# Substitutions in an antibody Fv against an Ignavibacteriota nucleotidyltransferase

Target nucleotidyltransferase sequence: MAEIPDNVKNIIEKLISKLEINQIRIDKAILFGSYAEGKYDEWSDIDLALVSKDFSGSRFYDNLKVLDAALDIDSGISPMTYLPDDFTPDNLFVRDILRKGIQIR

Starting heavy-chain and light-chain variable domains: VH: EVQLVESGGGLVQPGGSLRLSCAASGYFYYKVKIHWVRQAPGKGLEWIGGIRPVTGSTIFSPKFKGRFTISADTSKNTAYLQMNSLRAEDTAVYYCARGDLLNPGDYWGQGTLVTVSS VL: DIQMTQSPSSLSASVGDRVTITCRASSSSSDSTLHWYQQKPGKAPKLLIYSTSLLRSGVPSRFSGSRSGTDFTLTISSLQPEDFATYYCQQSDIITGLATFGQGTKVEIK

This is the structural model for those sequences.
């Protein structure tokens, strides 16, 4: 099992807390990309898939709202937002996340 | 280097409204936040609220919610504080401040005086 | 919601003295950050220290910041004539986005 640096885990938990206090409950949070594959350095982005039934369903609007919260915590967070119905293996990008990602929540 | 200039202060009667401007010499990058802070004569600093101009997201001190609003126009590199239903206790020097994640409140304007009096 | 109690409200010190100013948060929060500002009469505040202990570029090394629990401390190791000013702490809550200033500490040189 790939080990996630403690600071990265803490950053993700802060983001989830900030979103939830703002009425966006996170159903799943999955780390993907270089951190999930163990190919990271200190400058790598934190690629994070967030699944919530509280998202509007507009990816542009939802991504912007999450990015605004993330910028208060760490500028290296790269979020992707999904409704639960859109986070399925039928989407090839989501399939890759499900195969290679590390679920934090 | 960024310079901030507040404007729009002056004398206003109780119950009146006033819009303050915070003009920045530098571009509002995506990380930038603009804050409004006031200081009544002889008193301490009081945070009013802030805005991330690129996203338009605002946050307010609970004390000021409802009477004051904050907006920004990124094409003009300017943030605004709209103050309504002004009272004598709103008399203060109003500052804007600019920062980002690493250096909150890193740049400040020189302030603009708002006097609320009959 | 978090209130900052800054102490002392004023102090007098001589050039060369070690000066300590404390801000206490009303509640424990691991998700808050604290910053220190200096303000001279008729001037806007200047950021000295951000994120508890990080000196802003160009700030003299005689300024330092530290934390113990809910107590945050600004220290001036050897007070200089240009250091007489009012000092404010400012807490930022990363989760709520709210900010709060302490009441200020006036440092007078005698």

The site is mostly helical. The heavy chain meets the target's acidic Asp68 and Asp72 and its hydrophobic Leu64, Leu71 and Ile73, while the light chain reaches target Lys14, Ser17, Lys18 and Ile21. Numbering is sequential along each chain.

All structures and binding outcomes here are computer predictions, not measurements. Each variant is built on the best design so far, the incumbent, and compared with it.

## Light-chain I94L and I95K

Light-chain Ile94 and Ile95 both make backbone hydrogen bonds to target Lys18, and Ile95 also lies against Lys14, Ser17, Lys18 and Ile21. With I94L and I95K, the variant is predicted to bind much more weakly and is dropped. Its placement is uncertain, but a positive charge between two target lysines is a plausible cause.

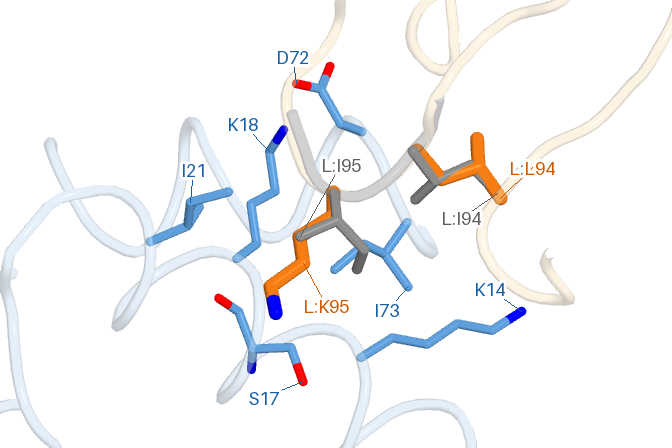
Light-chain I94L and I95K overlaid on the incumbent's pose near target Lys14, Lys18 and Ile73, with old side chains gray, new ones orange and target residues blue. In every panel, a dashed line is a polar contact in that particular model; a bond that most other predictions lack is treated as absent in the text.

## Heavy-chain Y30A and S57R

Y30A removes a ring that rests on target Leu71, and S57R replaces a serine hydrogen-bonded to Asp68. The pair is predicted to bind more weakly, so the incumbent stays. No reliable pose emerges, though alanine may be too short to cover Leu71.

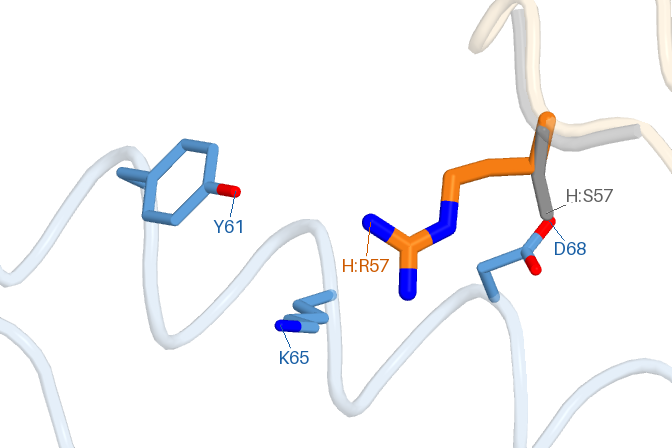
Heavy-chain S57R overlaid on the incumbent's pose, with target Tyr61, Lys65 and Asp68.

## Heavy-chain R52H and S57R, light-chain I94Y

Heavy-chain Arg52 forms salt bridges with target Asp68 and Asp72 and touches Leu71. R52H comes with S57R, at the serine bonded to Asp68, and light-chain I94Y, whose backbone position meets Lys18. Predicted binding is far weaker, and the variant is discarded. The complex is unresolved, but a short, mostly neutral histidine is unlikely to bridge both aspartates.

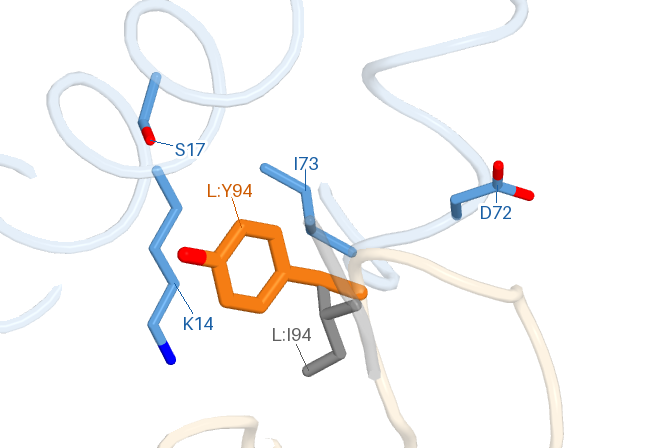
Light-chain I94Y with target Lys14, Ser17, Asp72 and Ile73.

## Heavy-chain Y30R and T55V, light-chain T96F

These substitutions replace heavy-chain Tyr30, on target Leu71; heavy-chain Thr55, which touches Leu64 and hydrogen-bonds to Asp68; and light-chain Thr96, which grazes Lys18 and Ile21. The variant is predicted to bind much more weakly and is set aside. Without a dependable pose the cause is open, although valine lacks the hydroxyl that suits Asp68.

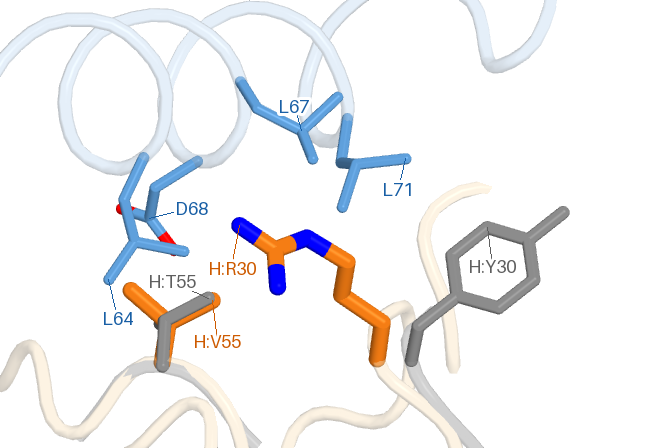
Heavy-chain Y30R and T55V overlaid on the incumbent's pose, with target Leu64, Asp68 and Leu71.

## Heavy-chain Y30L and L101S

Y30L changes the ring on target Leu71, while L101S changes a leucine lying against Asp72 and Ile73. This variant is predicted to bind more tightly and becomes the incumbent. Leu30 keeps the hydrophobic contact with Leu71, and Ser101 hydrogen-bonds to that residue's backbone while touching Asp72. A small polar group may suit this acidic edge, but either substitution could supply the gain.

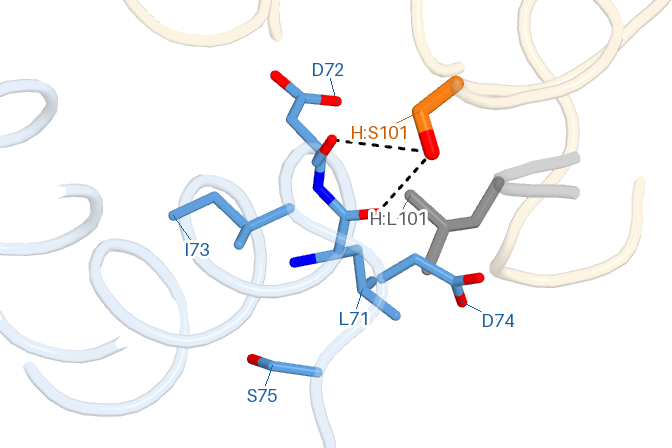
Heavy-chain L101S with target Leu71, Asp72 and Ile73.

## Heavy-chain V32T, S57Y and L102V

Of the residues replaced, Ser57 hydrogen-bonds to target Asp68, while Val32 and Leu102 make no consistent contact. Together the three are predicted to bind more tightly, and all are kept. Tyr57 spreads across target Leu64, Lys65 and Asp68, Val102 brushes Asp74, and Thr32 stays clear. The ring's broader coverage is a likely contributor, though it is not tested alone.

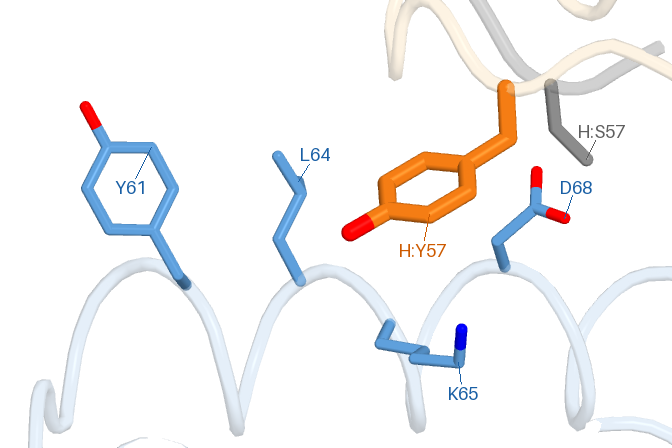
Heavy-chain S57Y with target Tyr61, Leu64, Lys65 and Asp68.

## Heavy-chain S101I, light-chain T96Q

Heavy-chain Ser101 now only skims target Leu71, Asp72 and Asp74, and light-chain Thr96 rests on Ile21. With S101I and T96Q, predicted binding is essentially unchanged, so the incumbent stands. Ile101 makes no lasting contact, Gln96 still meets Ile21, and light-chain Ile95 regains its contact with Ile21. Both positions may have some latitude, or the effects may cancel.

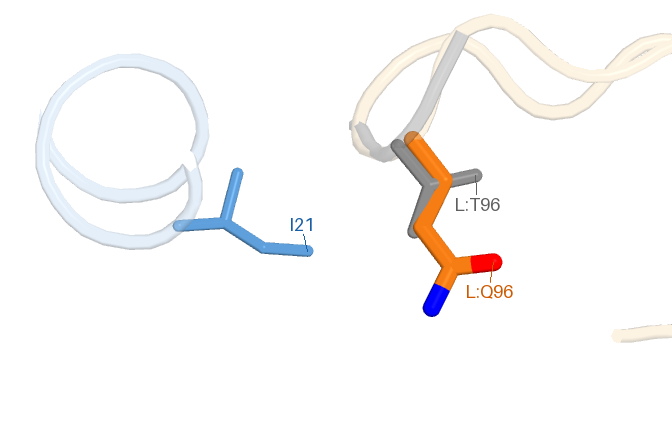
Light-chain T96Q with target Ile21.

## Heavy-chain Y57E, light-chain I95E

Glutamate replaces both heavy-chain Tyr57, on target Leu64, Lys65 and Asp68, and light-chain Ile95, on Lys14 and Ser17 with a backbone bond to Lys18. The result is predicted to bind far more weakly and is dropped. It cannot be placed reliably. Despite the nearby lysines, lost hydrophobic surface and repulsion between Glu57 and Asp68 could be costly.

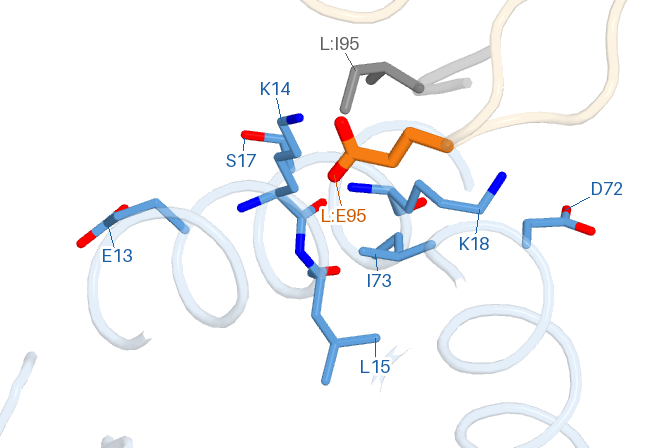
Light-chain I95E overlaid on the incumbent's pose, with target Lys14, Ser17 and Lys18.

## Heavy-chain D100E, light-chain T52A

Neither heavy-chain Asp100 nor light-chain Thr52 consistently touches the target. Substituting both gives tighter predicted binding and a new incumbent. Glu100 just reaches target Leu71, and Ala52 makes no contact. Elsewhere, heavy-chain Leu30 gains target Leu67 and heavy-chain Val102 settles against Asp72. The substituted residues' own contacts explain little, so the effect may be indirect.

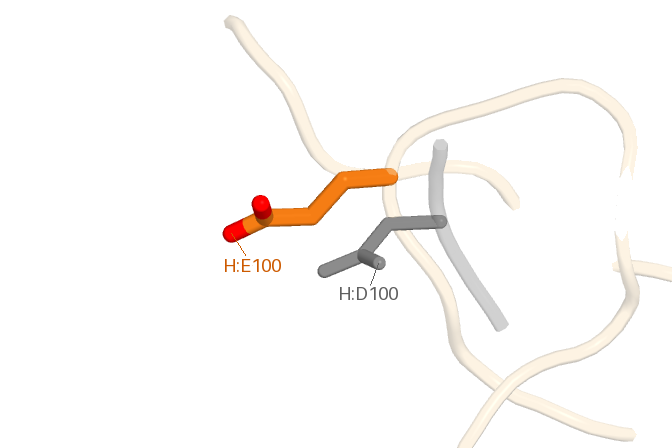
Heavy-chain D100E, with no target residue near enough to draw.

## Heavy-chain S101K and V102N

Ser101 here hydrogen-bonds to the backbone of target Asp72, and Val102 leans on the same residue. The S101K and V102N variant is predicted to bind more weakly and is not kept. Lys101 only grazes Leu71 and Asp72, Asn102 loses touch, and heavy-chain Leu30 leaves Leu67. The added charge finds no salt bridge to offset these losses.

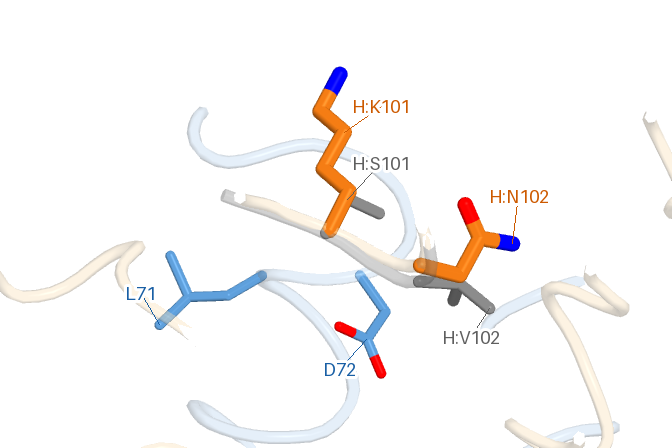
Heavy-chain S101K and V102N with target Leu71 and Asp72.

## Heavy-chain K33R and Y57N, light-chain D31Y

The substitutions fall on heavy-chain Lys33, salt-bridged to target Asp72; heavy-chain Tyr57, across Leu64, Lys65 and Asp68; and light-chain Asp31, at the edge of Lys14. Much weaker binding is predicted, and the incumbent remains. Arg33 keeps the bridge, Tyr31 meets Lys14, and heavy-chain Lys31 gains a hydrogen bond to Ser75. Asn57, however, reaches only Asp68, so reduced coverage may be responsible.

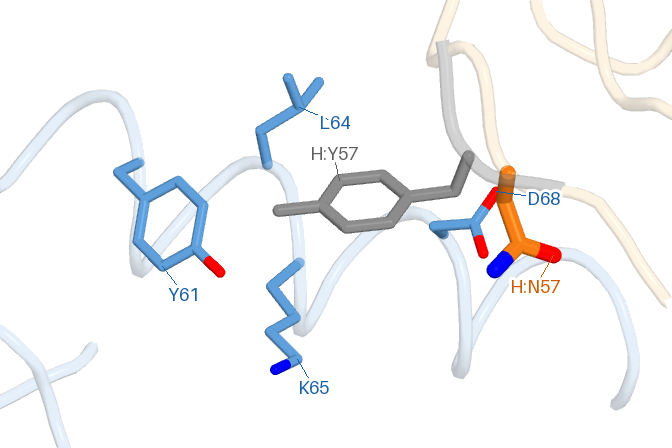
Heavy-chain Y57N with target Tyr61, Leu64, Lys65 and Asp68.

## Light-chain I94V

I94V trims one methyl group from a residue that touches target Ile73 and bonds through its backbone to Lys18. The variant is predicted to bind more tightly and takes over as incumbent. Val94 keeps the bond but gives up Ile73. The gain belongs to this substitution alone, yet no new contact explains it; a smaller side chain may let the loop sit more comfortably.

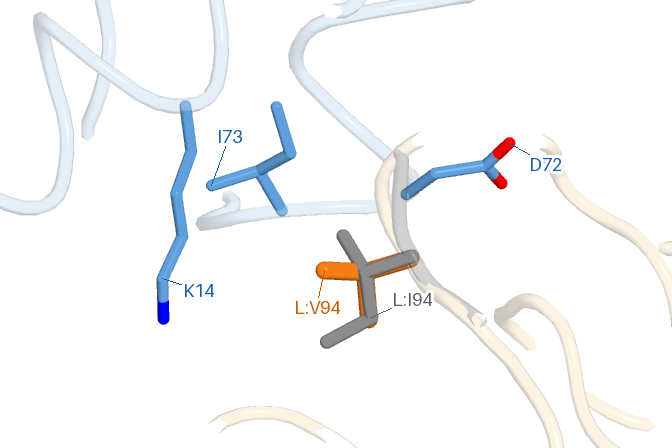
Light-chain I94V with target Lys14, Asp72 and Ile73.

## Heavy-chain K33Q, light-chain I95L

K33Q neutralizes the lysine paired with target Asp72, and I95L reshapes the residue against Lys14, Ser17 and Lys18. Predicted binding weakens sharply, and neither is retained. The pose is uncertain. Glutamine cannot form the salt bridge, though leucine's different branching may also matter.

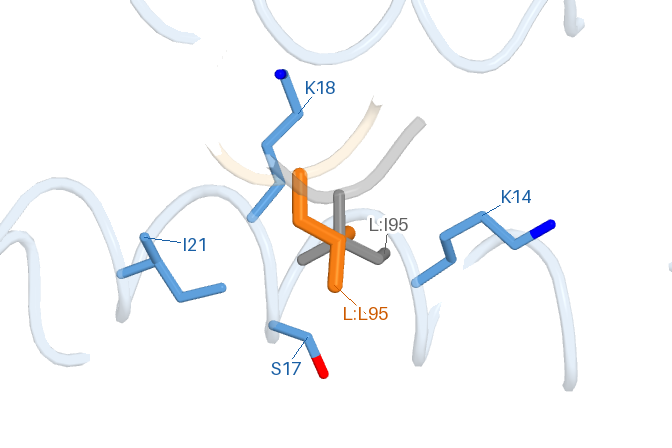
Light-chain I95L with target Lys14, Ser17, Lys18 and Ile21.

## Light-chain D31E and V94Y

Asp31 currently has no regular target contact, and Val94 makes its backbone bond to target Lys18. With D31E and V94Y, the Fv is predicted to bind much more weakly, leaving the incumbent in place. No trustworthy pose is found, but crowding would fit the earlier results with leucine, tyrosine and valine at position 94.

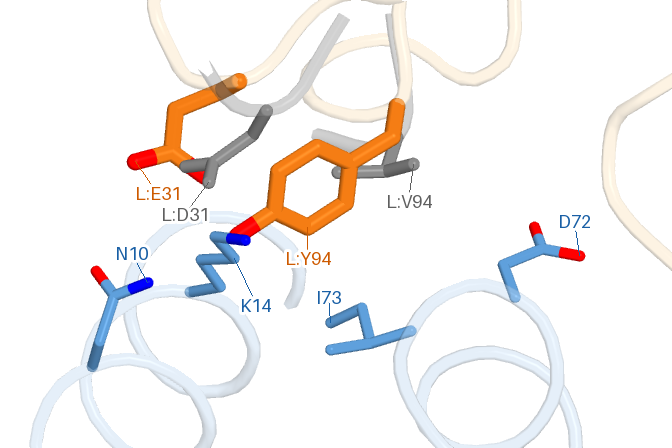
Light-chain D31E and V94Y overlaid on the incumbent's pose, with target Asn10, Lys14 and Ile73.

## Heavy-chain Y57M and V102Y

Y57M replaces the ring on target Lys65 and Asp68, and V102Y enlarges the residue on Asp72. This pair is predicted to bind far more weakly and is rejected. Met57 keeps both contacts and adds Tyr61, and Tyr102 still meets Asp72. However, heavy-chain Lys31 loses Ser75 and heavy-chain Ser101 loses its bond to the Asp72 backbone, suggesting that bulk at 102 may displace its neighbors.

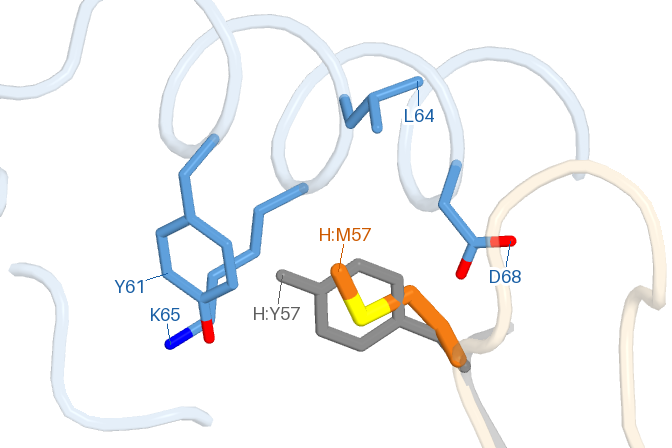
Heavy-chain Y57M with target Tyr61, Leu64, Lys65 and Asp68.

## Heavy-chain K33E and T55I, light-chain I95F

These change the heavy-chain lysine bridging target Asp72, the heavy-chain threonine bonded to Asp68, and the light-chain isoleucine on Lys14, Ser17 and Lys18. The variant is predicted to bind much more weakly and is discarded. Its pose is unresolved, but Glu33 would probably repel Asp72, and Ile55 has no hydroxyl for Asp68.

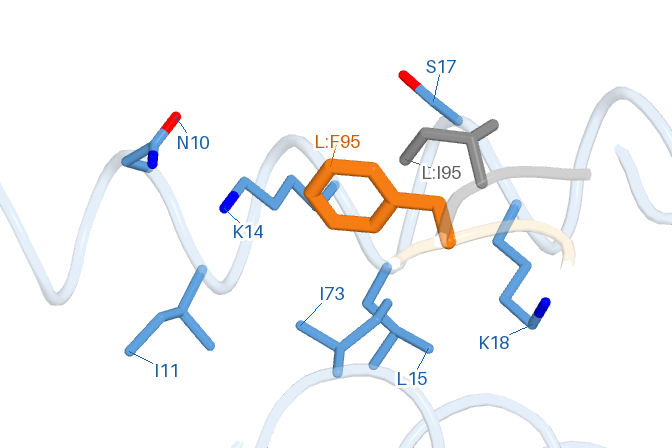
Light-chain I95F overlaid on the incumbent's pose, with target Lys14, Ser17 and Lys18.

## Heavy-chain K31T and V102F, light-chain G97Q

Before substitution, heavy-chain Lys31 touches target Ser75, heavy-chain Val102 touches Asp72, and light-chain Gly97 skims Lys18. Far weaker binding is predicted for the variant, so the incumbent holds. With no credible placement, the cause is unclear, though a second ring at 102 again raises the possibility of crowding.

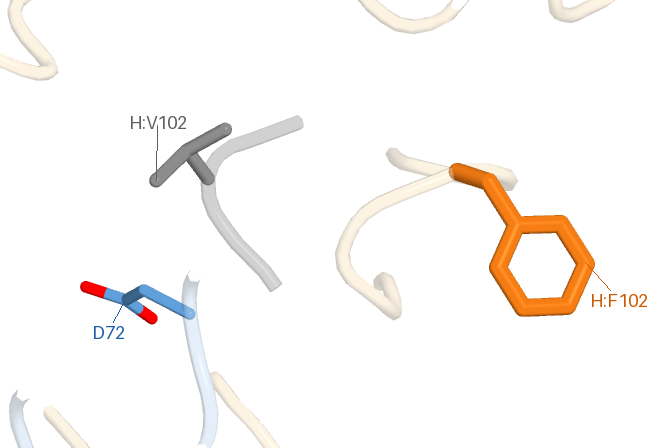
Heavy-chain V102F overlaid on the incumbent's pose, with target Asp72.

## The resulting design

The best design carries heavy-chain Y30L, V32T, S57Y, D100E, L101S and L102V, with light-chain T52A and I94V. It is predicted to bind much more tightly than the starting Fv, with a confidently modelled interface.

Its sequence: VH: EVQLVESGGGLVQPGGSLRLSCAASGYFYLKTKIHWVRQAPGKGLEWIGGIRPVTGYTIFSPKFKGRFTISADTSKNTAYLQMNSLRAEDTAVYYCARGESVNPGDYWGQGTLVTVSS VL: DIQMTQSPSSLSASVGDRVTITCRASSSSSDSTLHWYQQKPGKAPKLLIYSASLLRSGVPSRFSGSRSGTDFTLTISSLQPEDFATYYCQQSDVITGLATFGQGTKVEIK

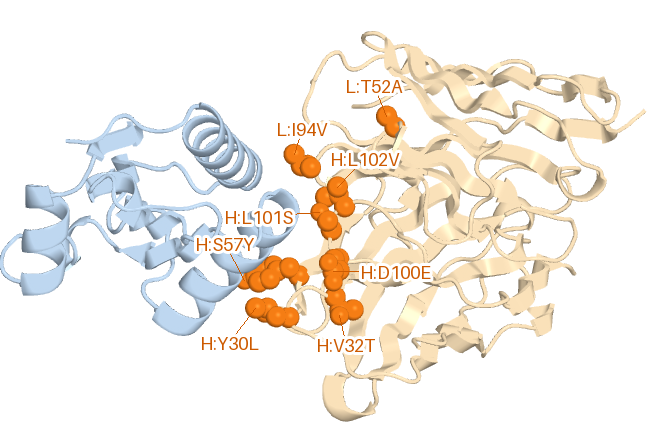
The whole final complex, with the target pale blue, the binder pale orange and substituted side chains as orange spheres.

## What this target wants

The predictions favor positive heavy-chain residues facing the target's aspartates: Arg52 for Asp68 and Asp72, and Lys33 for Asp72, with Thr55 offering Asp68 a hydroxyl. Around them, they favor heavy-chain Leu30 on target Leu67 and Leu71, the Tyr57 ring across Lys65 and Asp68, and compact residues at 101 and 102 beside Asp72, although 101 also accepts isoleucine in one variant.

On the light chain, they favor a small valine at 94 and isoleucine at 95, both bonding through their backbones to target Lys18, with Ile95 covering Lys14 and Ser17 and Thr96 meeting Ile21.

They argue against removing the positive charges at heavy-chain 33 and 52 or the hydroxyl at 55, placing rings at heavy-chain 102 or light-chain 94, and replacing light-chain Ile95, even with leucine. Only I94V is tested alone, so the other preferences are inferences from combined substitutions.